Scientist: The target is a GNAT family acetyltransferase from Thermosporothrix, resembling N-acetylglutamate synthase. Where does the 86-residue minibinder sit on it?

Colleague: Its three strands lie against a mostly helical surface with adjoining loops. All structures and binding effects here are computed, not measured, and could be mistaken.

Scientist: The target sequence is MNEEIRVRRATEHDIEILTDLRVAFLSQIYEVQNPQALWKNTYQYMCEKVPSGGFVSWIAEVNGTVVGTSGLVFFDPPPSARLGTGREAYILNMYTLPEWRGRGIASRLLSALIQFARESGAWRIWLSATDEGKPVYEKHGFVTRGQGKQTEMELLLS

The starting binder is QDLDGRKFYFINVKSGGNSIFVRIVYSKKKARPALIVNTNDIELFEQVLAKLRELLKNSKNKVLKKVIKAVIKRVERLLKKALAKQ

Folding the sequences together gives this model.
Amino acid sequence: MNEEIRVRRATEHDIEILTDLRVAFLSQIYEVQNPQALWKNTYQYMCEKVPSGGFVSWIAEVNGTVVGTSGLVFFDPPPSARLGTGREAYILNMYTLPEWRGRGIASRLLSALIQFARESGAWRIWLSATDEGKPVYEKHGFVTRGQGKQTEMELLLS
Amino acid sequence: QDLDGRKFYFINVKSGGNSIFVRIVYSKKKARPALIVNTNDIELFEQVLAKLRELLKNSKNKVLKKVIKAVIKRVERLLKKALAKQ
């Protein structure tokens, strides 16, 4: 196949497709009880965060059609034992349409996110990988974190 | 693009990690579809077509009907491809 895949930064004009693909991805994984509410809430989030830079995305296109998405968010906890600003980035929303998988799209999107996170002053990038996605992240230098001096804990709030 | 309280139609069919997702958002002048297919499962294609055809039957807005018909044709093409792989 000789179709040209273009990778570019998403803008406010892409908010609907970013919303659609995130809702579709979540609906594939989870039982979504109220897809209308999820879509509306996700759309409102994207309307606020895409223009402001609070949600950064590169997308992949073929002939003007989006076939892959990505997401990067920042958070700024206090600096820790590592020196610097404490800024961290989290990757989410990595999704390629099934018919376009196996063509290096995820790697190209990931490379753009990593470069942007570095240029934005983040000292590390977090993500949660599916088993299928893990080799792509490892190829880019991600490592599974082993045990630290602290245990991660959670409390689910309703 | 302002999306404040317009009508939404969602069709989401899935089975065992396979899914087909349709979203149509519409106002009086514009209807915008999304179709996201993560499956080759013939039954899911047939399920989504049945739901789309019912929506078409019950729709009175010409803009919405035109978009529903277009989505049906896209799904029918994908169903044909899936059948050819059987």
């Amino acid at each position: 196949m000789n179709e040209e895949i273009r990778v570019r930064r998403a803008t406010e004009h892409d908010i609907e497709i970013l919303t659609d693909l995130r809702v579709a991805f979540l609906s594939q994984i989870y039982e979504v009880q109220n897809p209308q509410a999820l879509w509306k809430n996700t759309y409102q989030y994207m309307c606020e965060k895409v223009p402001s830079g609070g949600f950064v995305s590169w997308i992949a296109e073929v002939n003007g059609t989006v076939v892959g998405t990505s997401g990067l968010v920042f958070f700024d906890p206090p600096p820790s034992a590592r020196l610097g600003t404490g800024r961290e980035a989290y990757i989410l929303n990595m999704y390629t349409l099934p018919e376009w998988r196996g063509r290096g799209i995820a790697s190209r999107l990931l490379s753009a996110l990593i470069q942007f996170a570095r240029e934005s002053g983040a000292w590390r990038i977090w993500l949660s990988a599916t088993d299928e996605g893990k080799p792509v992240y490892e190829k880019h230098g991600f490592v599974t974190r082993g045990q630290g001096k602290q245990t991660e804990m959670e409390l689910l709030l309703s | 693009q302002d999306l404040d309280g317009r009508k939404f139609y969602f069709i989401n069919v899935k089975s065992g990690g396979n899914s087909i997702f349709v979203r149509i958002v519409y106002s009086k002048k514009k209807a915008r579809p999304a179709l996201i297919v993560n499956t080759n499962d013939i039954e899911l294609f047939e399920q989504v077509l049945a739901k789309l055809r019912e929506l078409l039957k019950n729709s009175k807005n010409k803009v919405l009907k035109k978009v529903i018909k277009a989505v049906i044709k896209r799904v029918e093409r994908l169903l044909k491809k899936a059948l050819a792989k059987q």

My claim is that L3->M/F10->L binds better than this starting design. Agree or disagree?

Colleague: Disagree; it is predicted to bind worse. Binder L3, in a loop, and F10, on the first strand, both rest against target W39, with F10 also covering P35 and Q36. The variant has no reliable placement. Losing the broad ring may cost packing, but either swap could be responsible.

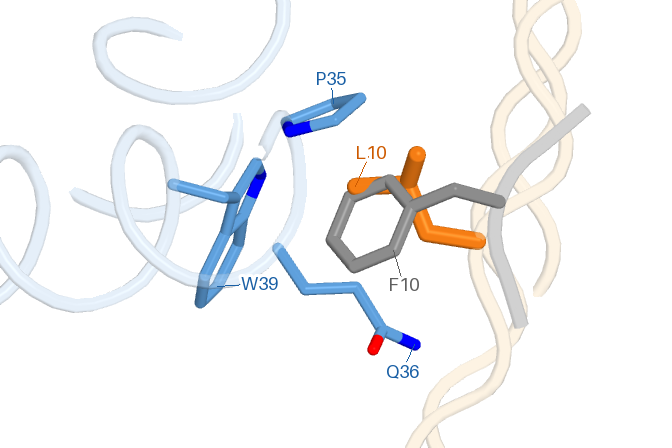
F10->L beside target P35, Q36 and W39, with the old side chain gray, the new one orange and target residues blue. These views use one predicted model apiece and draw its polar contacts as dashes; the text follows the consensus of the predictions, so the two can differ.

Scientist: With K14->L/F21->W, is binding tightened or loosened?

Colleague: Loosened, by the look of the prediction. First-strand K14 hydrogen-bonds to the backbone of target S27 and Y30, which leucine's side chain cannot do. Second-strand F21 lies on target V23 and A24, where tryptophan may be too bulky. The new complex is too uncertain to tell.

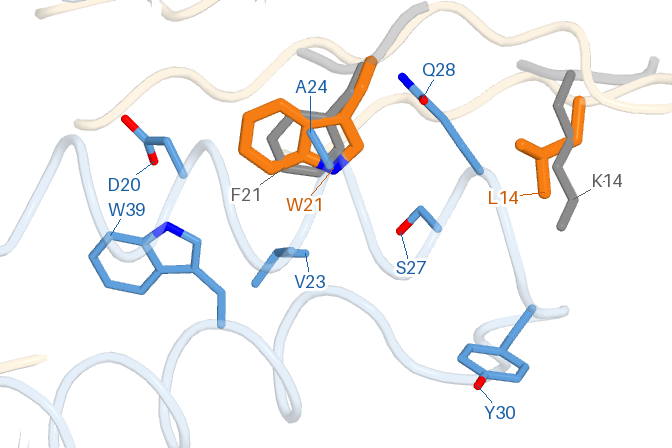
K14->L/F21->W near target D20, V23, A24, S27 and Y30.

Scientist: Weaker or stronger: the binder with D2->N/F21->Y?

Colleague: Stronger, as modelled, so it becomes the running best. Tyrosine keeps the packing on target V23 and A24 and adds packing and a hydrogen bond to D20. Its hydroxyl is the likely source of the gain, since loop position 2 makes no lasting contact either way, though the swaps aren't separated.

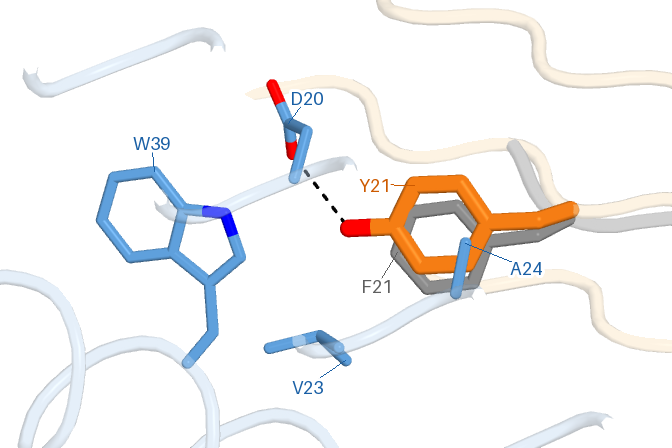
F21->Y beside target D20, V23 and A24.

Scientist: Does F10->L/Y21->L do anything to binding at all?

Colleague: Yes, it weakens predicted binding. Binder L10 still reaches target P35, Q36 and W39, but L21 keeps only V23, giving up D20 and A24. That suggests leucine is too short and nonpolar here. New contacts from binder R6 to target E16 and Y43 apparently don't compensate.

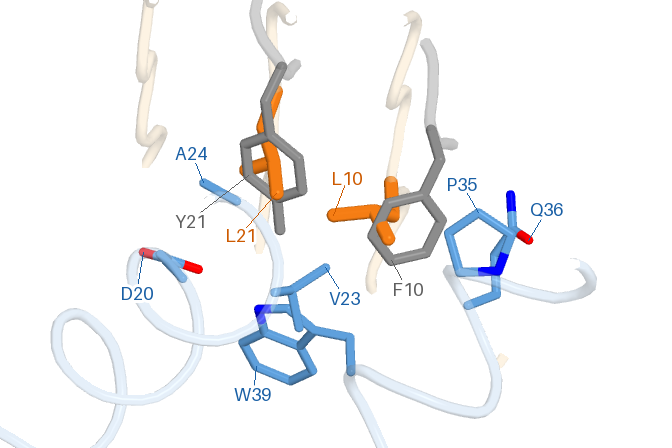
F10->L/Y21->L near target D20, V23, A24, P35, Q36 and W39.

Scientist: Where does V37->D/N38->G stand relative to the running best?

Colleague: Far behind in the predictions. On the third strand, V37 grazes target P98, while N38 hydrogen-bonds to Q28 and Y95 and packs against Y95 and P98. No dependable arrangement emerges for the variant. Glycine removes that side chain, and both new residues tend to destabilize strands.

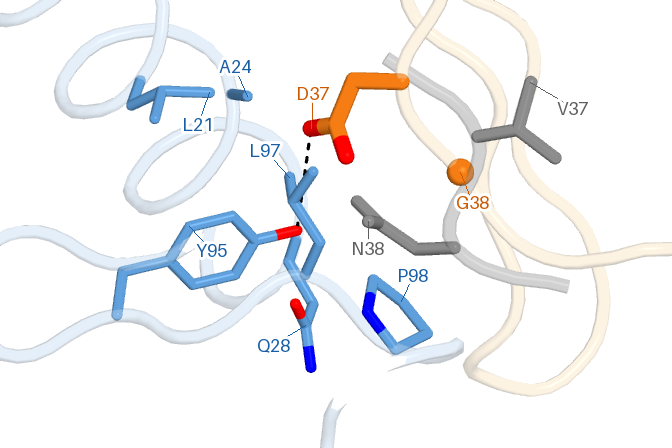
V37->D/N38->G near target Q28, Y95 and P98.

Scientist: Should R23->Y/N38->A be considered a gain-of-binding variant?

Colleague: No, it is expected to lose a great deal of binding, and its position on the target is unresolved. Second-strand R23 forms a salt bridge with target D20 and leans on W39. Tyrosine cannot supply that charge, and alanine drops the binder's N38 hydrogen bonds, so both could contribute.

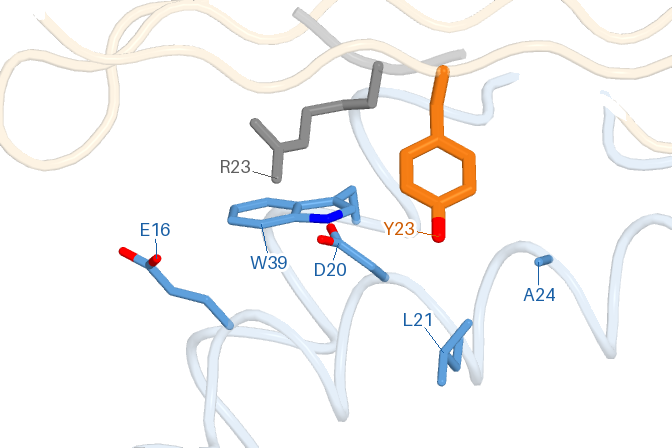
R23->Y beside target E16, D20 and W39.

Scientist: I claim N38->E/N61->D improves on the running best. Do you agree?

Colleague: No, it is computed to bind worse. Binder E38 retains target Y95 and P98 but loses the hydrogen bond to Q28, and binder I36 slips off A24. Loop position 61 stays out of contact. A charge may sit poorly against this partly nonpolar patch.

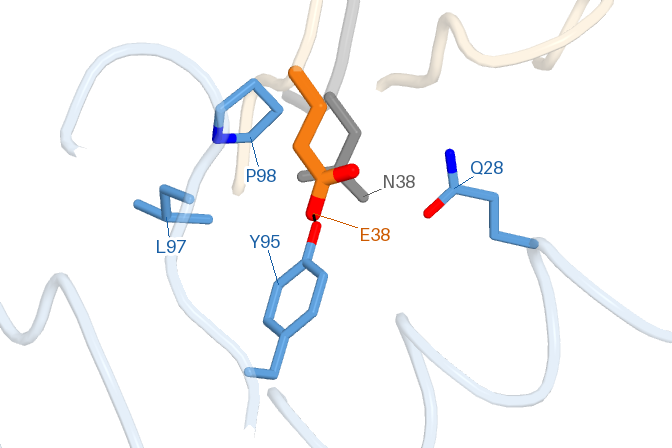
N38->E beside target Q28, Y95 and P98.

Scientist: Does I36->F/S59->A tighten or loosen binding?

Colleague: It loosens it greatly, going by the model. Third-strand I36 nestles against target D20, L21 and A24, whereas loop residue S59 has no regular partner. A rigid ring may not fit the isoleucine's space, though the variant gives no trustworthy structure to check.

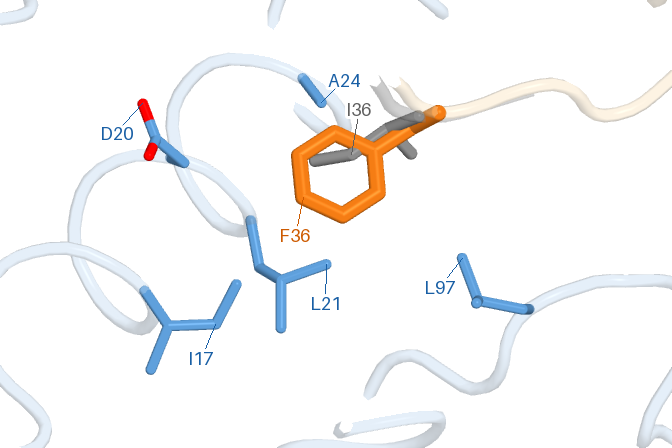
I36->F beside target D20, L21 and A24.

Scientist: Is the binder weaker or stronger with N18->Q/K80->E?

Colleague: Stronger in the prediction, and both swaps carry forward. Neither original residue holds the target. Now second-strand Q18 brushes target Q28, and neighboring binder S19 gains a hydrogen bond to it. Position 80, in the second helix, stays out of contact. The benefit may come from a small local adjustment.

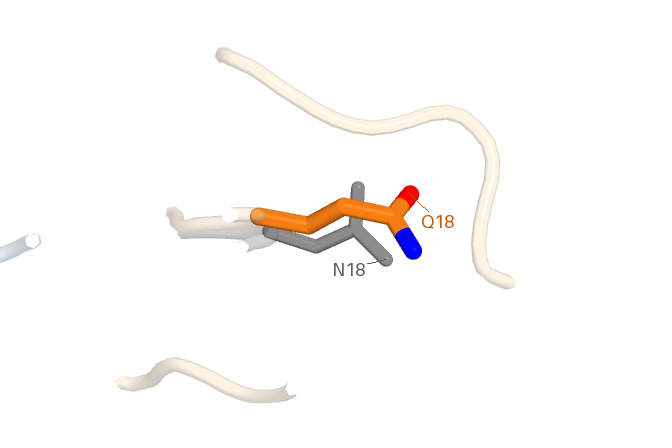
N18->Q, with no target residue close enough to be drawn.

Scientist: Does N38->L/K81->R affect binding at all?

Colleague: Yes, it strengthens modelled binding, making this the running best. Binder L38 gives up asparagine's hydrogen bonds to target Q28 and Y95 and packs against Q28 and P98. Helix position 81 has no steady contact before or after. Perhaps a sizeable nonpolar side chain suits this spot, being cheaper to remove from water, but leucine's effect isn't isolated.

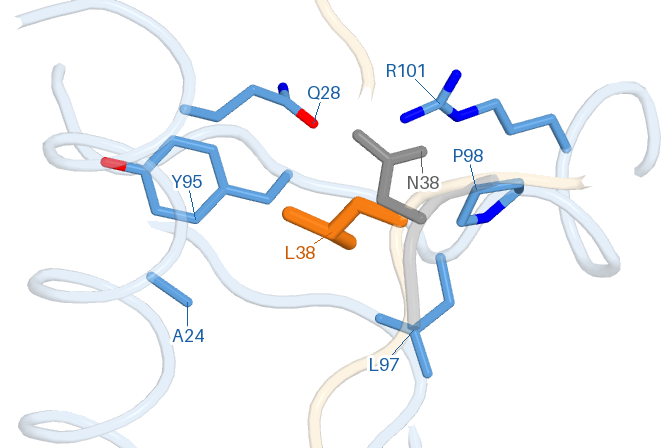
N38->L beside target Q28, Y95 and P98.

Scientist: Where does F8->D/A70->K stand against the running best?

Colleague: Behind it, as computed. First-strand F8 spreads over target Q36, W39 and K40, while aspartate only skims the first two. Binder L3 also loses W39, K40 and Y43. Helix position 70 contacts nothing steadily, so the likelier cause is a broken hydrophobic cluster.

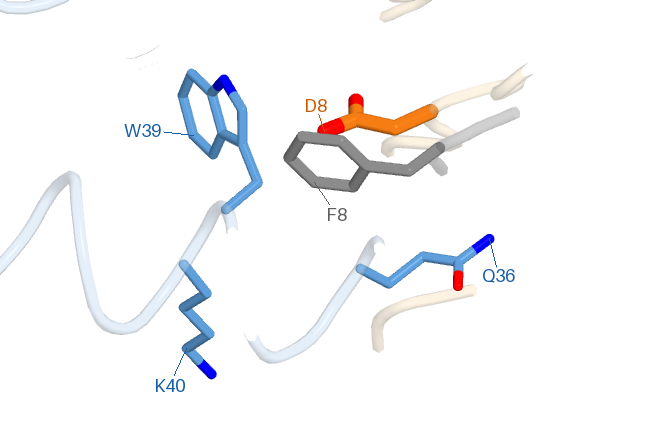
F8->D beside target Q36, W39 and K40.

Scientist: Is K7->N/P33->Y a gain-of-binding variant?

Colleague: No, its predicted effect is about neutral, and the running best stays. These first- and third-strand positions don't engage the target in either form. Binder R23 adds packing on target D20, and binder L38 on target F25, without evident benefit.

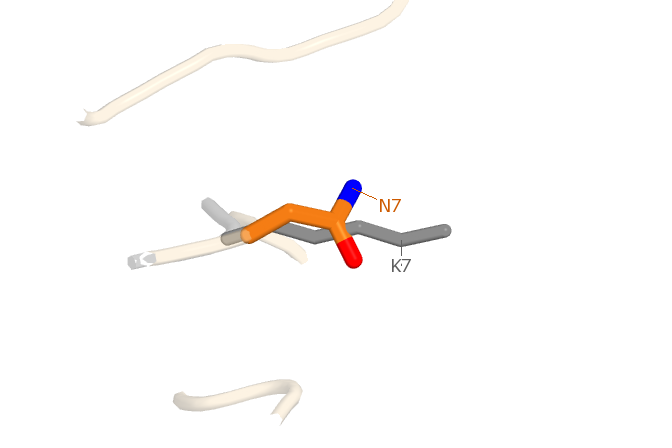
K7->N, with no target residue close enough to be drawn.

Scientist: Claim: F10->P/Y21->F binds better than the running best. Agree or disagree?

Colleague: Disagree; it is predicted to bind far worse, with no convincing docking. Phenylalanine lacks the hydroxyl that reaches target D20. Proline removes the ring covering target P35, Q36 and W39, and having no backbone NH, it may disrupt the binder's sheet.

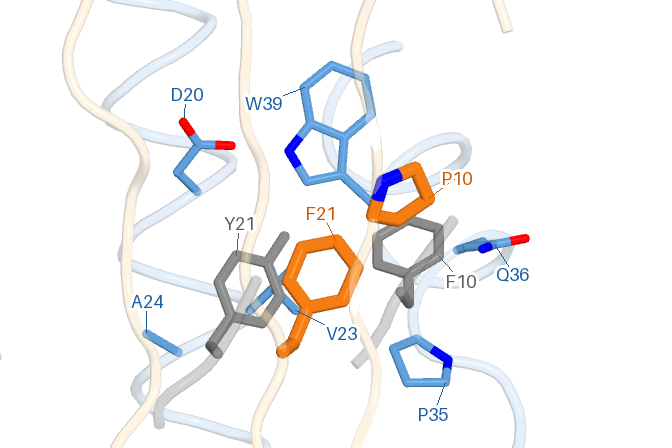
F10->P/Y21->F near target D20, V23, A24, P35, Q36 and W39.

Scientist: With V37->D/K69->R, is the hold tightened or loosened?

Colleague: Much loosened, the model suggests, and the contacts don't explain it. Binder D37 grazes target L97 and P98, where valine grazes P98, and helix position 69 remains uninvolved. Binder R81 even gains a salt bridge to target E99. Valine may be supporting the binder's own fold.

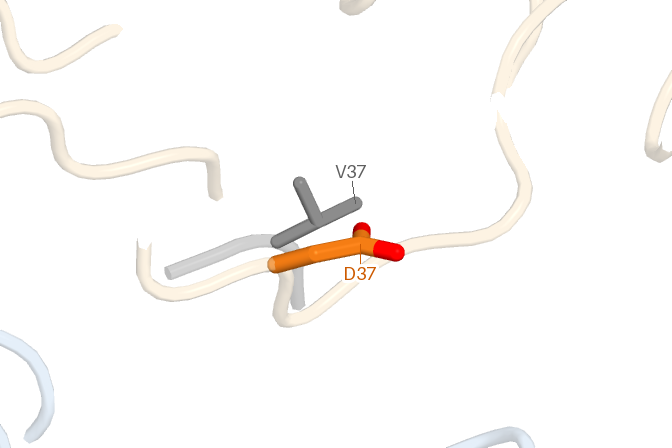
V37->D, with no target residue close enough to be drawn.

Scientist: Weaker or stronger with F10->Y/A34->P?

Colleague: Far weaker by prediction, and without a settled binding mode. Third-strand A34 sits against target D20, and proline could distort that strand. Tyrosine adds a hydroxyl to the ring facing target P35, Q36 and W39, but its own effect is unclear.

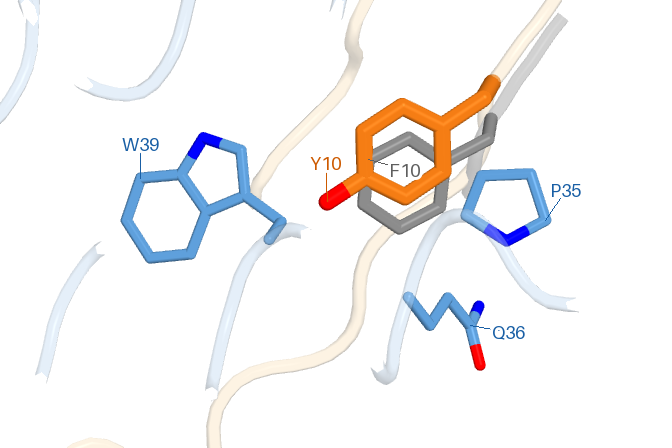
F10->Y beside target P35, Q36 and W39.

Scientist: Does F8->H/I36->M do anything to binding?

Colleague: Yes, it sharply weakens computed binding. Binder H8 keeps target W39 but loses Q36 and K40, and binder L3 again leaves W39 and Y43. Binder M36 keeps target L21 and A24, trading D20 for I17. The smaller, more polar ring and the more flexible chain may each fit less snugly.

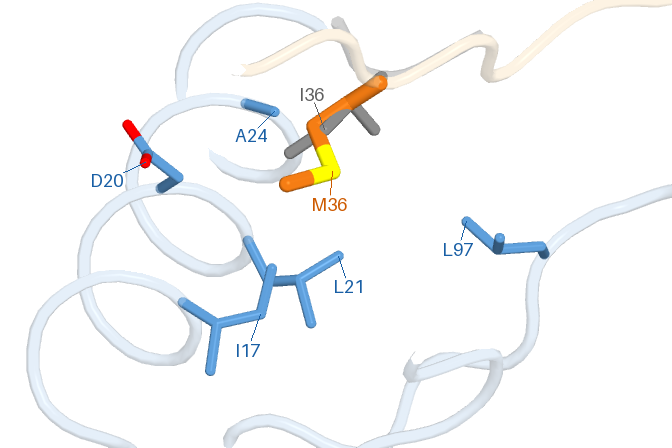
I36->M beside target I17, D20, L21 and A24.

Scientist: Which design is best overall?

Colleague: The one carrying D2->N/N18->Q/F21->Y/N38->L/K80->E/K81->R. It is predicted to bind far better than the start, with a confidently modelled interface.

Its sequence is QNLDGRKFYFINVKSGGQSIYVRIVYSKKKARPALIVLTNDIELFEQVLAKLRELLKNSKNKVLKKVIKAVIKRVERLLERALAKQ

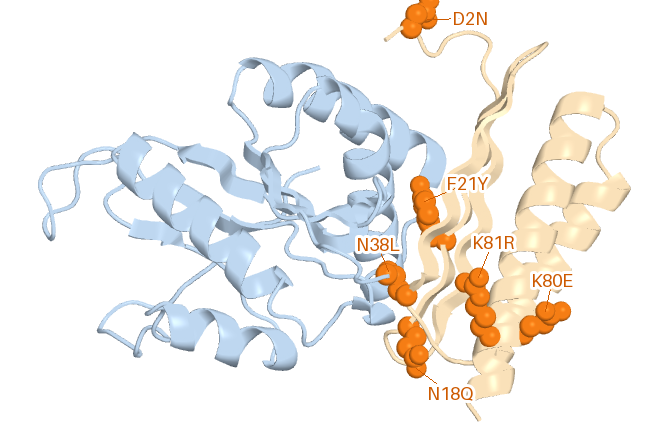
The whole final complex, with the target pale blue, the binder pale orange and side chains that differ from the start as orange spheres.

Scientist: What does this target want from a binder?

Colleague: The predictions favor hydrophobic cover around target W39, supplied by binder L3, F8 and F10. Along the target helix bearing D20 and A24, they favor a ring with a hydrogen-bond donor at binder position 21, a small residue at 34 and branched isoleucine at 36.

The best design also meets the target's acidic residues with positive charge: binder R23 pairs with E16 and D20, R32 with E16, and K14 with E31, while K14 also bonds to the backbone of S27 and Y30. At target Q28, it offers a hydrogen bond from S19 and packing from L38, which reaches P98 too.

The predictions argue against proline or glycine in the contacting strands, acidic residues at binder positions 8, 37 and 38, a polar ring at 8 and an aromatic at 36. Since the swaps all come in pairs, each single-position preference remains an inference.